# A minibinder against an allophycocyanin alpha chain-like protein

The target is an allophycocyanin alpha chain-like protein from Synechococcus elongatus.

Target sequence: MPLSDRARQLLPQARLTTFQAWQTEIPAELLTRFQAAEEEQRFLTDADLVAIALACLPNANPTAARFLRDDADELIAIARADLLDRFPGITELGGALYPEARSQSCWRDCWQFLRCLSYGVAAGRADYATPAGFEALAVVYEELEVPIAAMQQAIETLLGVALKRFPPEVQAQLQPCFDTLQTGIQAIVASSNPT

Starting binder sequence: MPSRAEERERVRRIKAFFKRWLAENGPGGEIDYDELAASFRRFTAGFSPEERRNARDLRELLRRIRLEAVLDVLDERERSLA

A model of the two together, with the target as the first chain:
């Protein structure tokens, strides 16, 4: 299914991650590591996490970023199970996440959200994504007919179970990074249901 | 805020610790990561509060990271601060 020229132009921003605000705030060699990870669409490596730990960045939590990376498949499985329970039939014939290629894209998007979150967590920065990125994603999701209410539920479950994996003081430290995605998804829902 | 020279010296000290520990405990055997972590905690006990937080993060990563990779990153960091 081809995207419109407008949606195609927005695809780079719809990947969410931006390091624009980071260029004056973190060492250039660390920024290069984040840029490489985003370009390759991968989580930070152990070497990346060591480099971050050595830099003494305020509010950085490379240990929490490692846990998000290592537990990603399990966290997504929990969110998937919850989604299927709340939206029976959504991945079956006639459902919004049918055929299998659509449901697999949904789980891949969850993985990508978790990856972007992990960059912010590692660096201690909530500005790893911006409203413009979420606006671009809303346009793409509308054209692909992504079921927005289901995606919102999946992401909220994912973020909730992920955050609960940490002690309360760590939860408070990570909350601004988690809020970026929570606020962004709420904005996508609002764009789909204007009042 | 530490100067580049102060940061480079810290990195050099941490690298020297891991090299010494490996020379004394690593050859011919499996690395005991619990003992390495305990030794590193003792080594860093006199660090500033900020530096000890940084050392704690590194200590928690050690179970997953080959010591050679840690030394490679320390080498790279030291060169970038020169």
């Amino acid at each position: 299914m081809p995207l419109s020229d407008r949606a195609r132009q927005l695809l780079p921003q719809a990947r969410l991650t931006t390091f624009q605000a980071w260029q004056t705030e973190i060492p250039a060699e660390l920024l290069t590591r984040f840029q490489a990870a985003e370009e390759e669409q991968r989580f930070l490596t152990d070497a990346d996490l060591v480099a971050i730990a050595l830099a003494c960045l305020p509010n950085a939590n490379p240990t929490a970023a490692r846990f998000l990376r290592d537990d990603a498949d399990e966290l997504i499985a929990i969110a998937r199970a919850d989604l299927l329970d709340r939206f029976p039939g959504i991945t079956e014939l006639g459902g919004a996440l049918y055929p299998e290629a659509r449901s697999q894209s949904c789980w891949r998007d969850c993985w990508q959200f978790l990856r972007c979150l992990s960059y912010g967590v590692a660096a201690g920065r909530a500005d790893y994504a911006t409203p413009a990125g979420f606006e671009a994603l809303a346009v793409v999701y509308e054209e692909l007919e992504v079921p927005i209410a289901a995606m919102q539920q999946a992401i909220e479950t994912l973020l909730g179970v992920a955050l609960k994996r940490f002690p309360p003081e760590v939860q408070a430290q990570l909350q601004p990074c988690f809020d970026t995605l929570q606020t962004g998804i709420q904005a996508i829902v609002a764009s789909s249901n204007p009042t | 805020m530490p100067s580049r020279a102060e940061e480079r010296e810290r990195v050099r000290r941490i690298k020297a610790f891991f090299k010494r520990w490996l020379a004394e405990n690593g050859p011919g055997g499996e690395i005991d990561y619990d003992e390495l972590a305990a030794s590193f905690r003792r080594f860093t006990a006199g660090f500033s509060p900020e530096e000890r937080r940084n050392a704690r993060d590194l200590r928690e990563l050690l179970r997953r990271i080959r010591l050679e990779a840690v030394l490679d990153v320390l080498d790279e960091r030291e060169r970038s601060l020169a």

Every structure and binding effect here comes from computation, not experiment.

The starting binder lies against the target mainly through helices 3 and 4 and the loop between them. Its Leu58, Leu61, Ile65 and Val73 surround the target's Val50, while its Glu76 and Arg77 form salt bridges with the target's Arg33 and Glu29. Each mutant is made from, and compared with, the best design so far, called the reference. Mutations are always in the binder.

## Helix 3 and the adjoining loop

Problem: Leu58 rests on the target's Val50, and Ile65 on its Asp46 and Val50. What is the effect of phenylalanine in place of Leu58 and serine in place of Ile65?

Solution: Predicted binding suffers, and no reliable pose emerges. The ring may crowd the target's Val50, or small, polar serine may leave it uncovered.

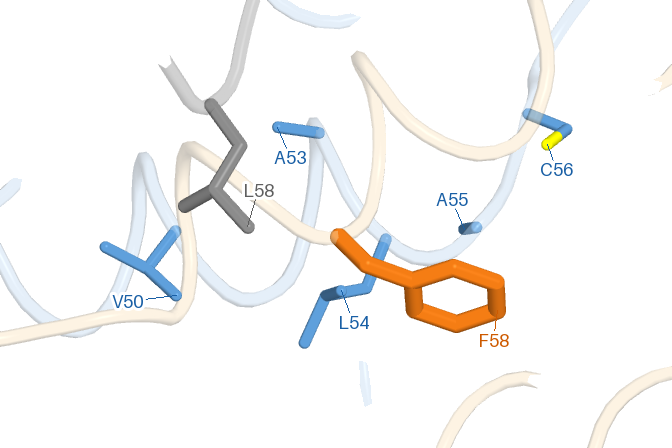
Phenylalanine in place of Leu58, overlaid on the reference pose near the target's Val50 and Leu54, with the old side chain gray, the new one orange and target residues blue. Only one of the repeated predictions is pictured each time, with dashes for its possible hydrogen bonds; some don't hold up in repeat predictions, and the text doesn't count them.

Problem: Asn54 touches the target's Cys56, and Asp57 its Pro62. Where does a mutant with isoleucine in place of Asn54 and leucine in place of Asp57 stand?

Solution: Far ahead of the reference in predicted binding, so both mutations are kept. Ile54 lies against the target's Leu54 and Cys56, and Leu57 against its Ala53 and Pro62. This nonpolar patch probably suits hydrocarbon side chains better than polar ones, which must shed water to sit there.

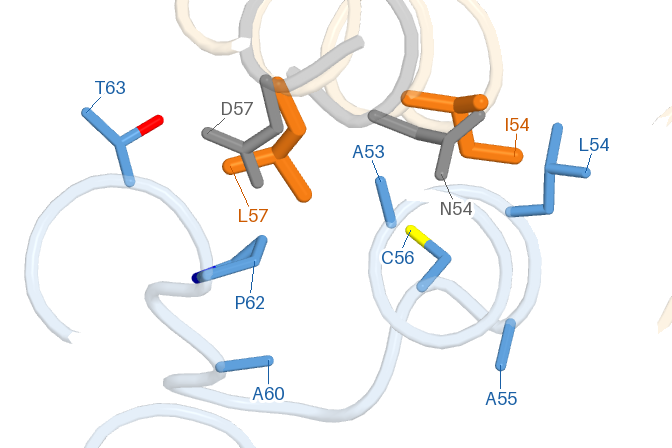
Isoleucine in place of Asn54 and leucine in place of Asp57, by the target's Ala53, Leu54, Cys56 and Pro62.

Problem: The binder's Arg66, in the loop, only grazes the target's Asp46. Is glutamine in place of Arg66 an upgrade or a downgrade?

Solution: A large predicted downgrade. Gln66 makes no lasting contact, and the contacts do not explain so big a loss. Arginine may offer electrostatic attraction or support the loop.

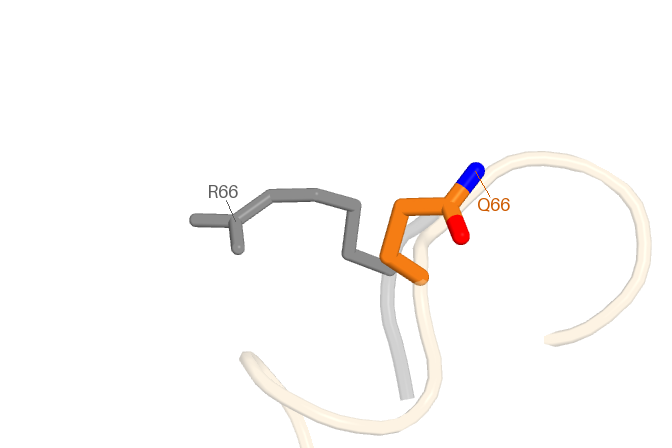
Glutamine in place of the binder's Arg66, with no target residue near enough to draw.

Problem: Arg53 hydrogen-bonds to the target's backbone at Cys56, Leu57 and Ala60, Leu61 covers its Leu49, Val50 and Pro62, and the binder's Arg66 brushes its Asp46. Characterise the effect of serine in place of Arg53, alanine in place of Leu61 and valine in place of Arg66.

Solution: Predicted binding suffers badly, with no dependable pose. All three side chains shrink, plausibly sacrificing reach and packing, and the glutamine mutant already suggests that losing the binder's Arg66 is costly.

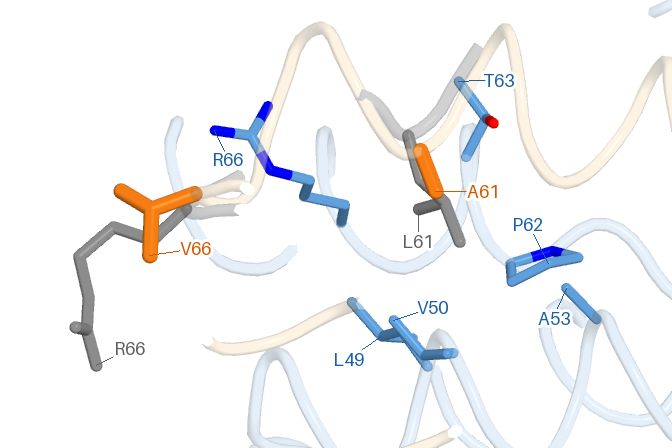
Alanine in place of Leu61 and valine in place of Arg66, overlaid on the reference pose near the target's Leu49, Val50 and Pro62.

Problem: Ile65 touches the target's Asp46, and Val73 in helix 4 sits on its Ala47, Val50 and Ala51. Where do glycine in place of Ile65 and leucine in place of Val73 leave the design?

Solution: Far behind the reference, by prediction, and without a trustworthy pose. Glycine removes a side chain and may loosen the loop, while leucine may fit poorly against the closely approaching target helix.

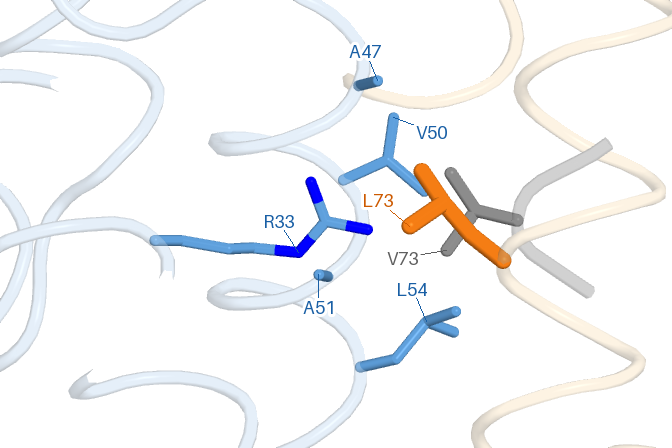
Leucine in place of Val73, near the target's Ala47, Val50 and Ala51.

## Along helix 3

Problem: Arg64 presses against the target's Arg66, bringing two positive charges together. Is tyrosine in place of Arg64 an upgrade or a downgrade?

Solution: A large predicted upgrade, and the new reference. Tyr64 packs against the target's Thr63, Arg66 and Phe67, and its backbone hydrogen-bonds to that arginine. The gain likely comes from exchanging repulsion for a ring that suits both cationic and aromatic neighbours.

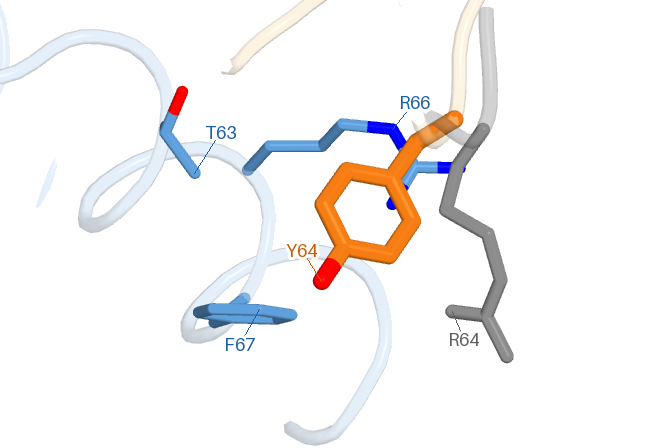
Tyrosine in place of Arg64, beside the target's Thr63, Arg66 and Phe67.

Problem: Glu50 touches the target's Cys56, Ile54 its Leu54 and Cys56, and Tyr64 its Thr63, Arg66 and Phe67. What is the effect of threonine in place of Glu50, histidine in place of Ile54 and leucine in place of Tyr64?

Solution: Predicted binding suffers greatly. Thr50 loses contact, His54 gives up the target's Leu54, and Leu64 reaches only its Arg66. New hydrogen bonds from His54 to the target's backbone apparently cannot offset the lost packing.

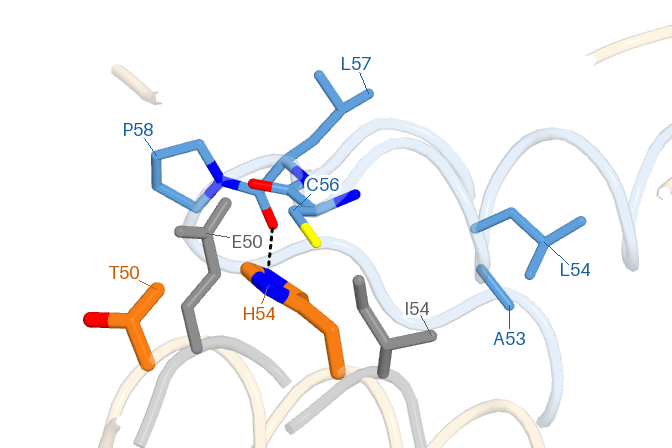
Histidine in place of Ile54 and threonine in place of Glu50, near the target's Leu54, Cys56 and Leu57.

Problem: Arg53 meets the target's Cys56 and Leu57, Glu60 its Thr63, and Leu61 its Leu49, Val50, Pro62 and Thr63. Where does a mutant with histidine in place of Arg53, aspartate in place of Glu60 and phenylalanine in place of Leu61 stand?

Solution: Far behind the reference in the prediction, with no convincing pose. Shorter side chains at 53 and 60 may fall short of their partners, or the ring may disturb the fit at 61.

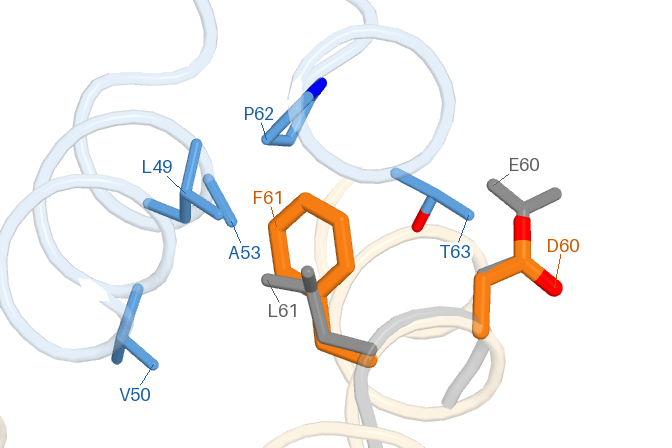
Phenylalanine in place of Leu61 and aspartate in place of Glu60, overlaid on the reference pose near the target's Val50, Pro62 and Thr63.

## Helix 4 and the rest of the binding face

Problem: Glu50 touches the target's Cys56, Ile65 its Asp46, Val50 and Arg66, and Val73 its Ala47, Val50 and Ala51. Do methionine in place of Glu50, alanine in place of Ile65 and glutamine in place of Val73 make an upgrade or a downgrade?

Solution: A steep predicted downgrade. Met50 keeps its contact, but Ala65 reaches only the target's Asp46, and Gln73 trades its Ala51 for a hydrogen bond to its Arg33. Thinner nonpolar packing is the likely cost.

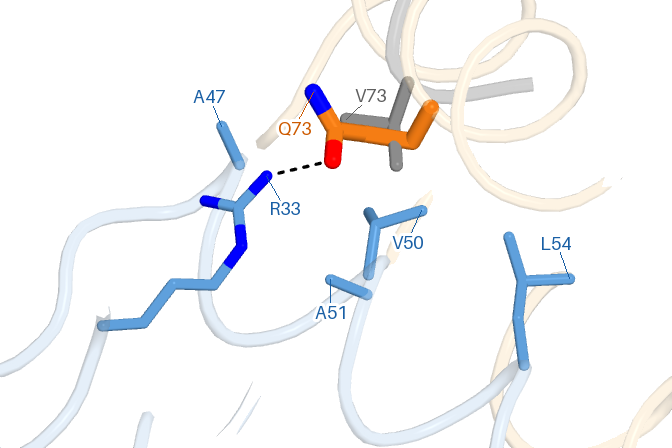
Glutamine in place of Val73, near the target's Arg33, Ala47, Val50 and Ala51.

Problem: Val73 occupies that same patch, and Arg77 pairs with the target's Glu29. Characterise the effect of lysine in place of each.

Solution: Predicted binding suffers severely. Lys77 preserves the salt bridge, whereas Lys73 loses the target's Ala51 and brings positive charge near its Arg33. That makes Lys73 the likelier cause, though it is not tested alone.

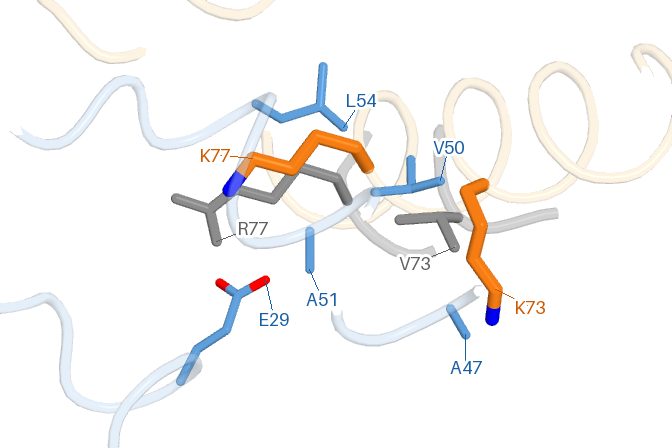
Lysine in place of both Val73 and Arg77, near the target's Glu29, Ala47, Val50 and Ala51.

Problem: In helix 3, Glu50 touches the target's Cys56, and Leu61 nestles among its Leu49, Val50, Pro62 and Thr63. Where do methionine in place of Glu50 and tyrosine in place of Leu61 leave the design?

Solution: Far behind the reference in predicted binding, with no reliable pose. Tyrosine's bulk and hydroxyl may be awkward in this largely nonpolar site.

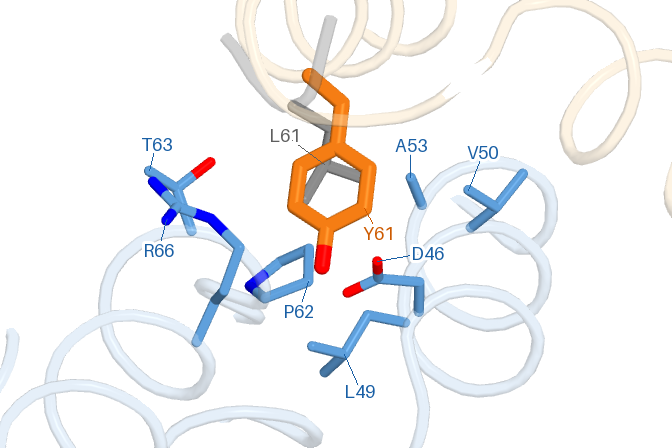
Tyrosine in place of Leu61, among the target's Leu49, Val50, Pro62 and Thr63.

Problem: Arg10 in helix 1 skims the target's Leu54, while Ala69 and Ser80 in helix 4 make no lasting contact. Do phenylalanine in place of Arg10, leucine in place of Ala69 and glutamate in place of Ser80 make an upgrade or a downgrade?

Solution: A predicted upgrade, and all three are carried forward. Leu69 reaches the target's Asp46 and Ala47, Glu80 touches its Glu29 despite their like charges, and Phe10 has no steady contact. Leucine's added packing is a plausible reason, but no mutation is isolated.

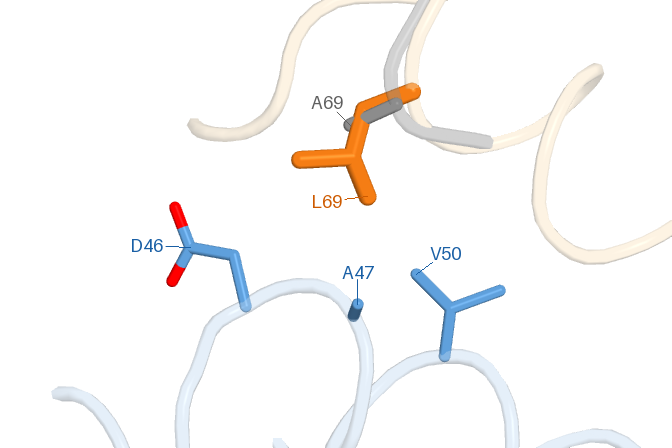
Leucine in place of Ala69, by the target's Asp46, Ala47 and Val50.

## Around the target's Val50

Problem: Glu50 touches the target's Cys56, while Leu61 and Ile65 share its Val50. What is the effect of phenylalanine in place of Glu50, valine in place of Leu61 and glutamine in place of Ile65?

Solution: Predicted binding suffers heavily, and no credible pose is found. Shorter valine and polar glutamine may together weaken the hydrophobic centre.

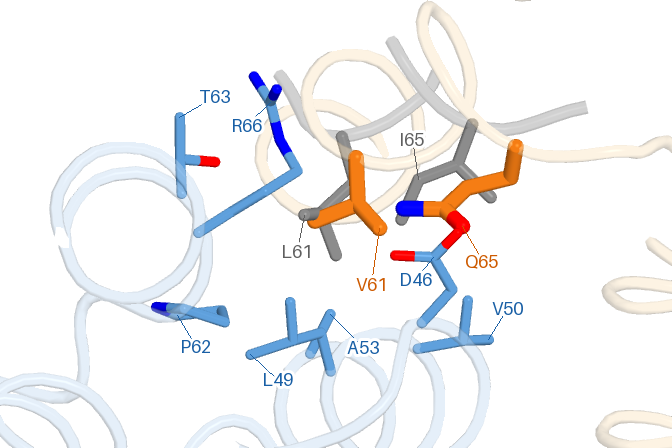
Valine in place of Leu61 and glutamine in place of Ile65, near the target's Asp46, Val50 and Pro62.

Problem: Ile65 spans the target's Asp46, Val50 and Arg66. Where does tryptophan in place of Ile65 stand?

Solution: Far behind the reference, as computed. Trp65 touches only the target's Val50, which the binder's Leu61 and Val70 no longer reach. The large ring seems to displace its neighbours, so shape likely matters as well as hydrophobicity.

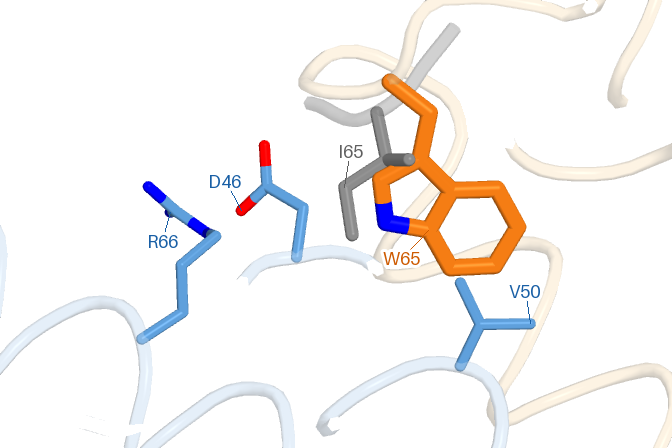
Tryptophan in place of Ile65, near the target's Asp46, Val50 and Arg66.

Problem: Ile54 lies on the target's Leu54 and Cys56, and Leu61 on its Leu49, Val50, Pro62 and Thr63. Do methionine in place of Ile54 and tyrosine in place of Leu61 make an upgrade or a downgrade?

Solution: A large predicted downgrade. Tyr61 hydrogen-bonds to the target's Asp46 but leaves its Pro62, as does the binder's Leu57. Met54 and the binder's Leu58 miss the target's Leu54. Helix 3 appears less well seated.

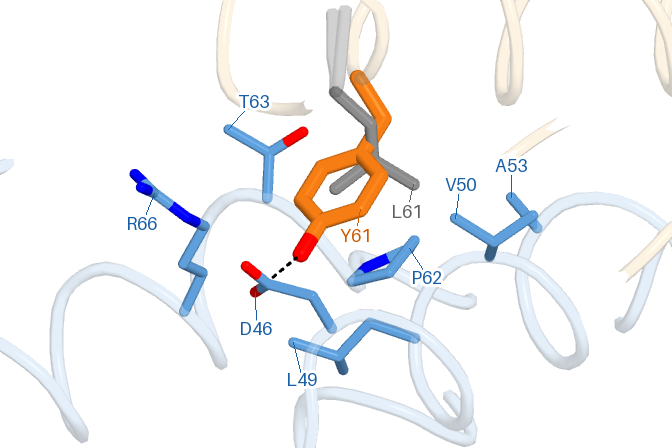
Tyrosine in place of Leu61, near the target's Asp46, Val50, Pro62 and Arg66.

## The flanks and the loop

Problem: Tyr64 meets the target's Thr63, Arg66 and Phe67, and Glu76 pairs with its Arg33. Characterise the effect of phenylalanine in place of Tyr64 and glutamine in place of Glu76.

Solution: Predicted binding is essentially unaltered, and the reference stays. Phe64 holds the target's Arg66 and Phe67, while both Gln76 and Arg77 lack salt bridges. The ring probably matters more than its hydroxyl or these charge pairs.

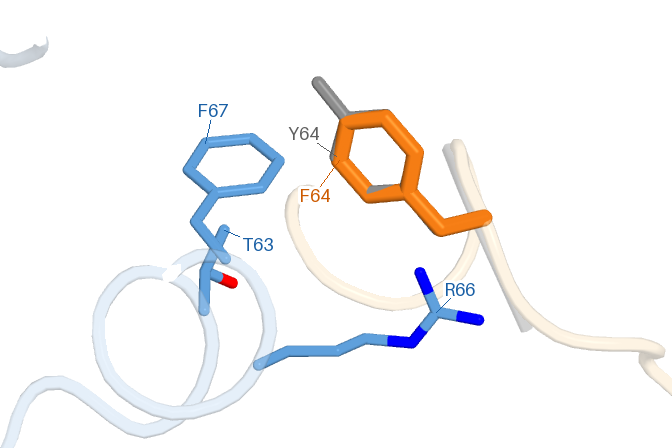
Phenylalanine in place of Tyr64, beside the target's Thr63, Arg66 and Phe67.

Problem: Arg53 hydrogen-bonds to the backbone of the target's Cys56, Ile65 spans its Asp46, Val50 and Arg66, and Leu74 touches its Leu54. Where do tyrosine in place of Arg53, proline in place of Ile65 and asparagine in place of Leu74 leave the design?

Solution: Far behind the reference in the prediction, with no dependable pose. A lost hydrogen bond, a constrained loop or a polar group against leucine could each contribute.

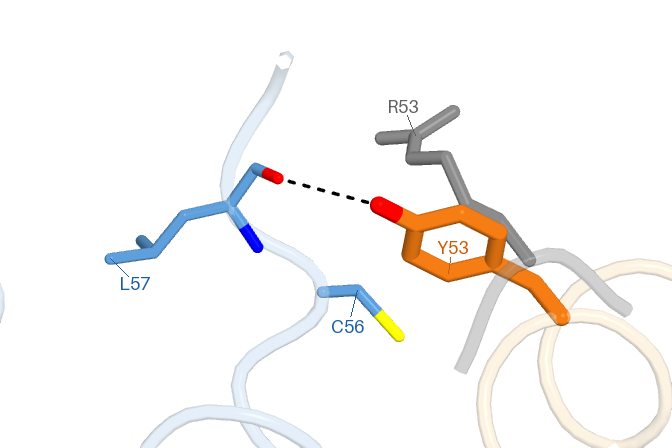
Tyrosine in place of Arg53, near the target's Cys56 and Leu57.

Problem: Ile65 and Val73 both touch the target's Val50, and Val73 also meets its Ala47 and Ala51. Do lysine in place of Ile65 and alanine in place of Val73 make an upgrade or a downgrade?

Solution: A sharp predicted downgrade. Lys65 makes no lasting contact, and Ala73 misses the target's Ala51. The binder's Phe10 and Val11 now reach the target's Leu54, but apparently cannot repay the loss of central packing.

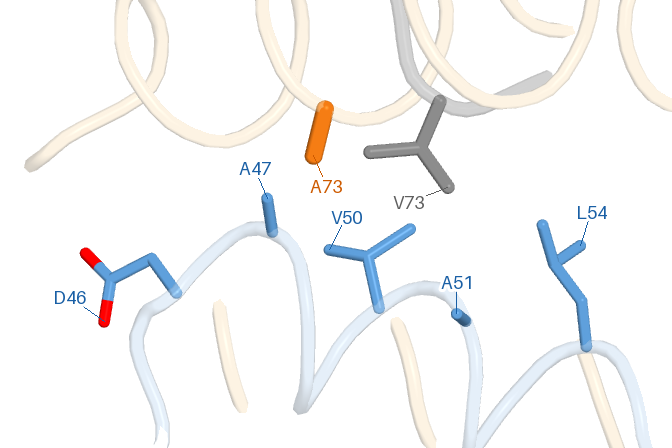
Alanine in place of Val73, near the target's Ala47, Val50 and Ala51.

## What the target wants

The best design carries Phe10, Ile54, Leu57, Tyr64, Leu69 and Glu80. Its predicted binding is far better than the starting design's, and its interface is modelled with confidence.

Final binder sequence: MPSRAEEREFVRRIKAFFKRWLAENGPGGEIDYDELAASFRRFTAGFSPEERRIARLLRELLRYIRLELVLDVLDERERELA

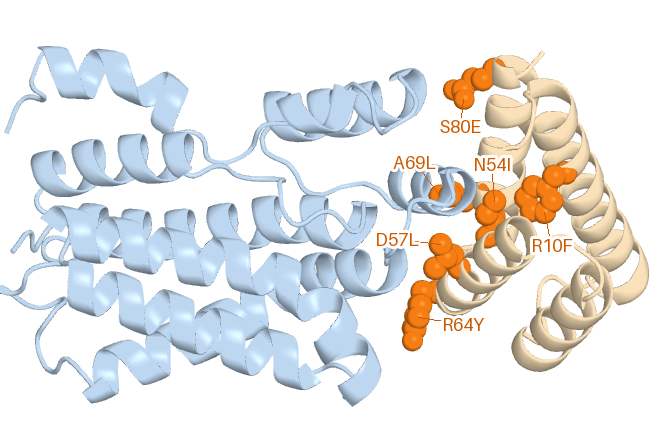
The final complex, with the target pale blue, the binder pale orange and side chains that differ from the start as orange spheres.

The predictions favor a continuous aliphatic face. The binder's Leu61, Ile65 and Val73 surround the target's Val50, with Leu69 alongside, while its Ile54, Leu57 and Leu58 cover the patch formed by the target's Ala53, Leu54, Cys56 and Pro62. They also favor an aromatic ring at binder position 64, against the target's Arg66 and Phe67, and keeping the binder's Arg66 and probably Arg53. The salt bridges from helix 4 look less important.

They disfavor positive charge at binder position 64, and probably at 73. Every mutant that alters Leu61, Ile65 or Val73 is predicted to bind worse, whether the replacement is smaller, bulkier or more polar, although only tryptophan at 65 is tested alone. New hydrogen bonds do not appear to compensate for lost nonpolar fit.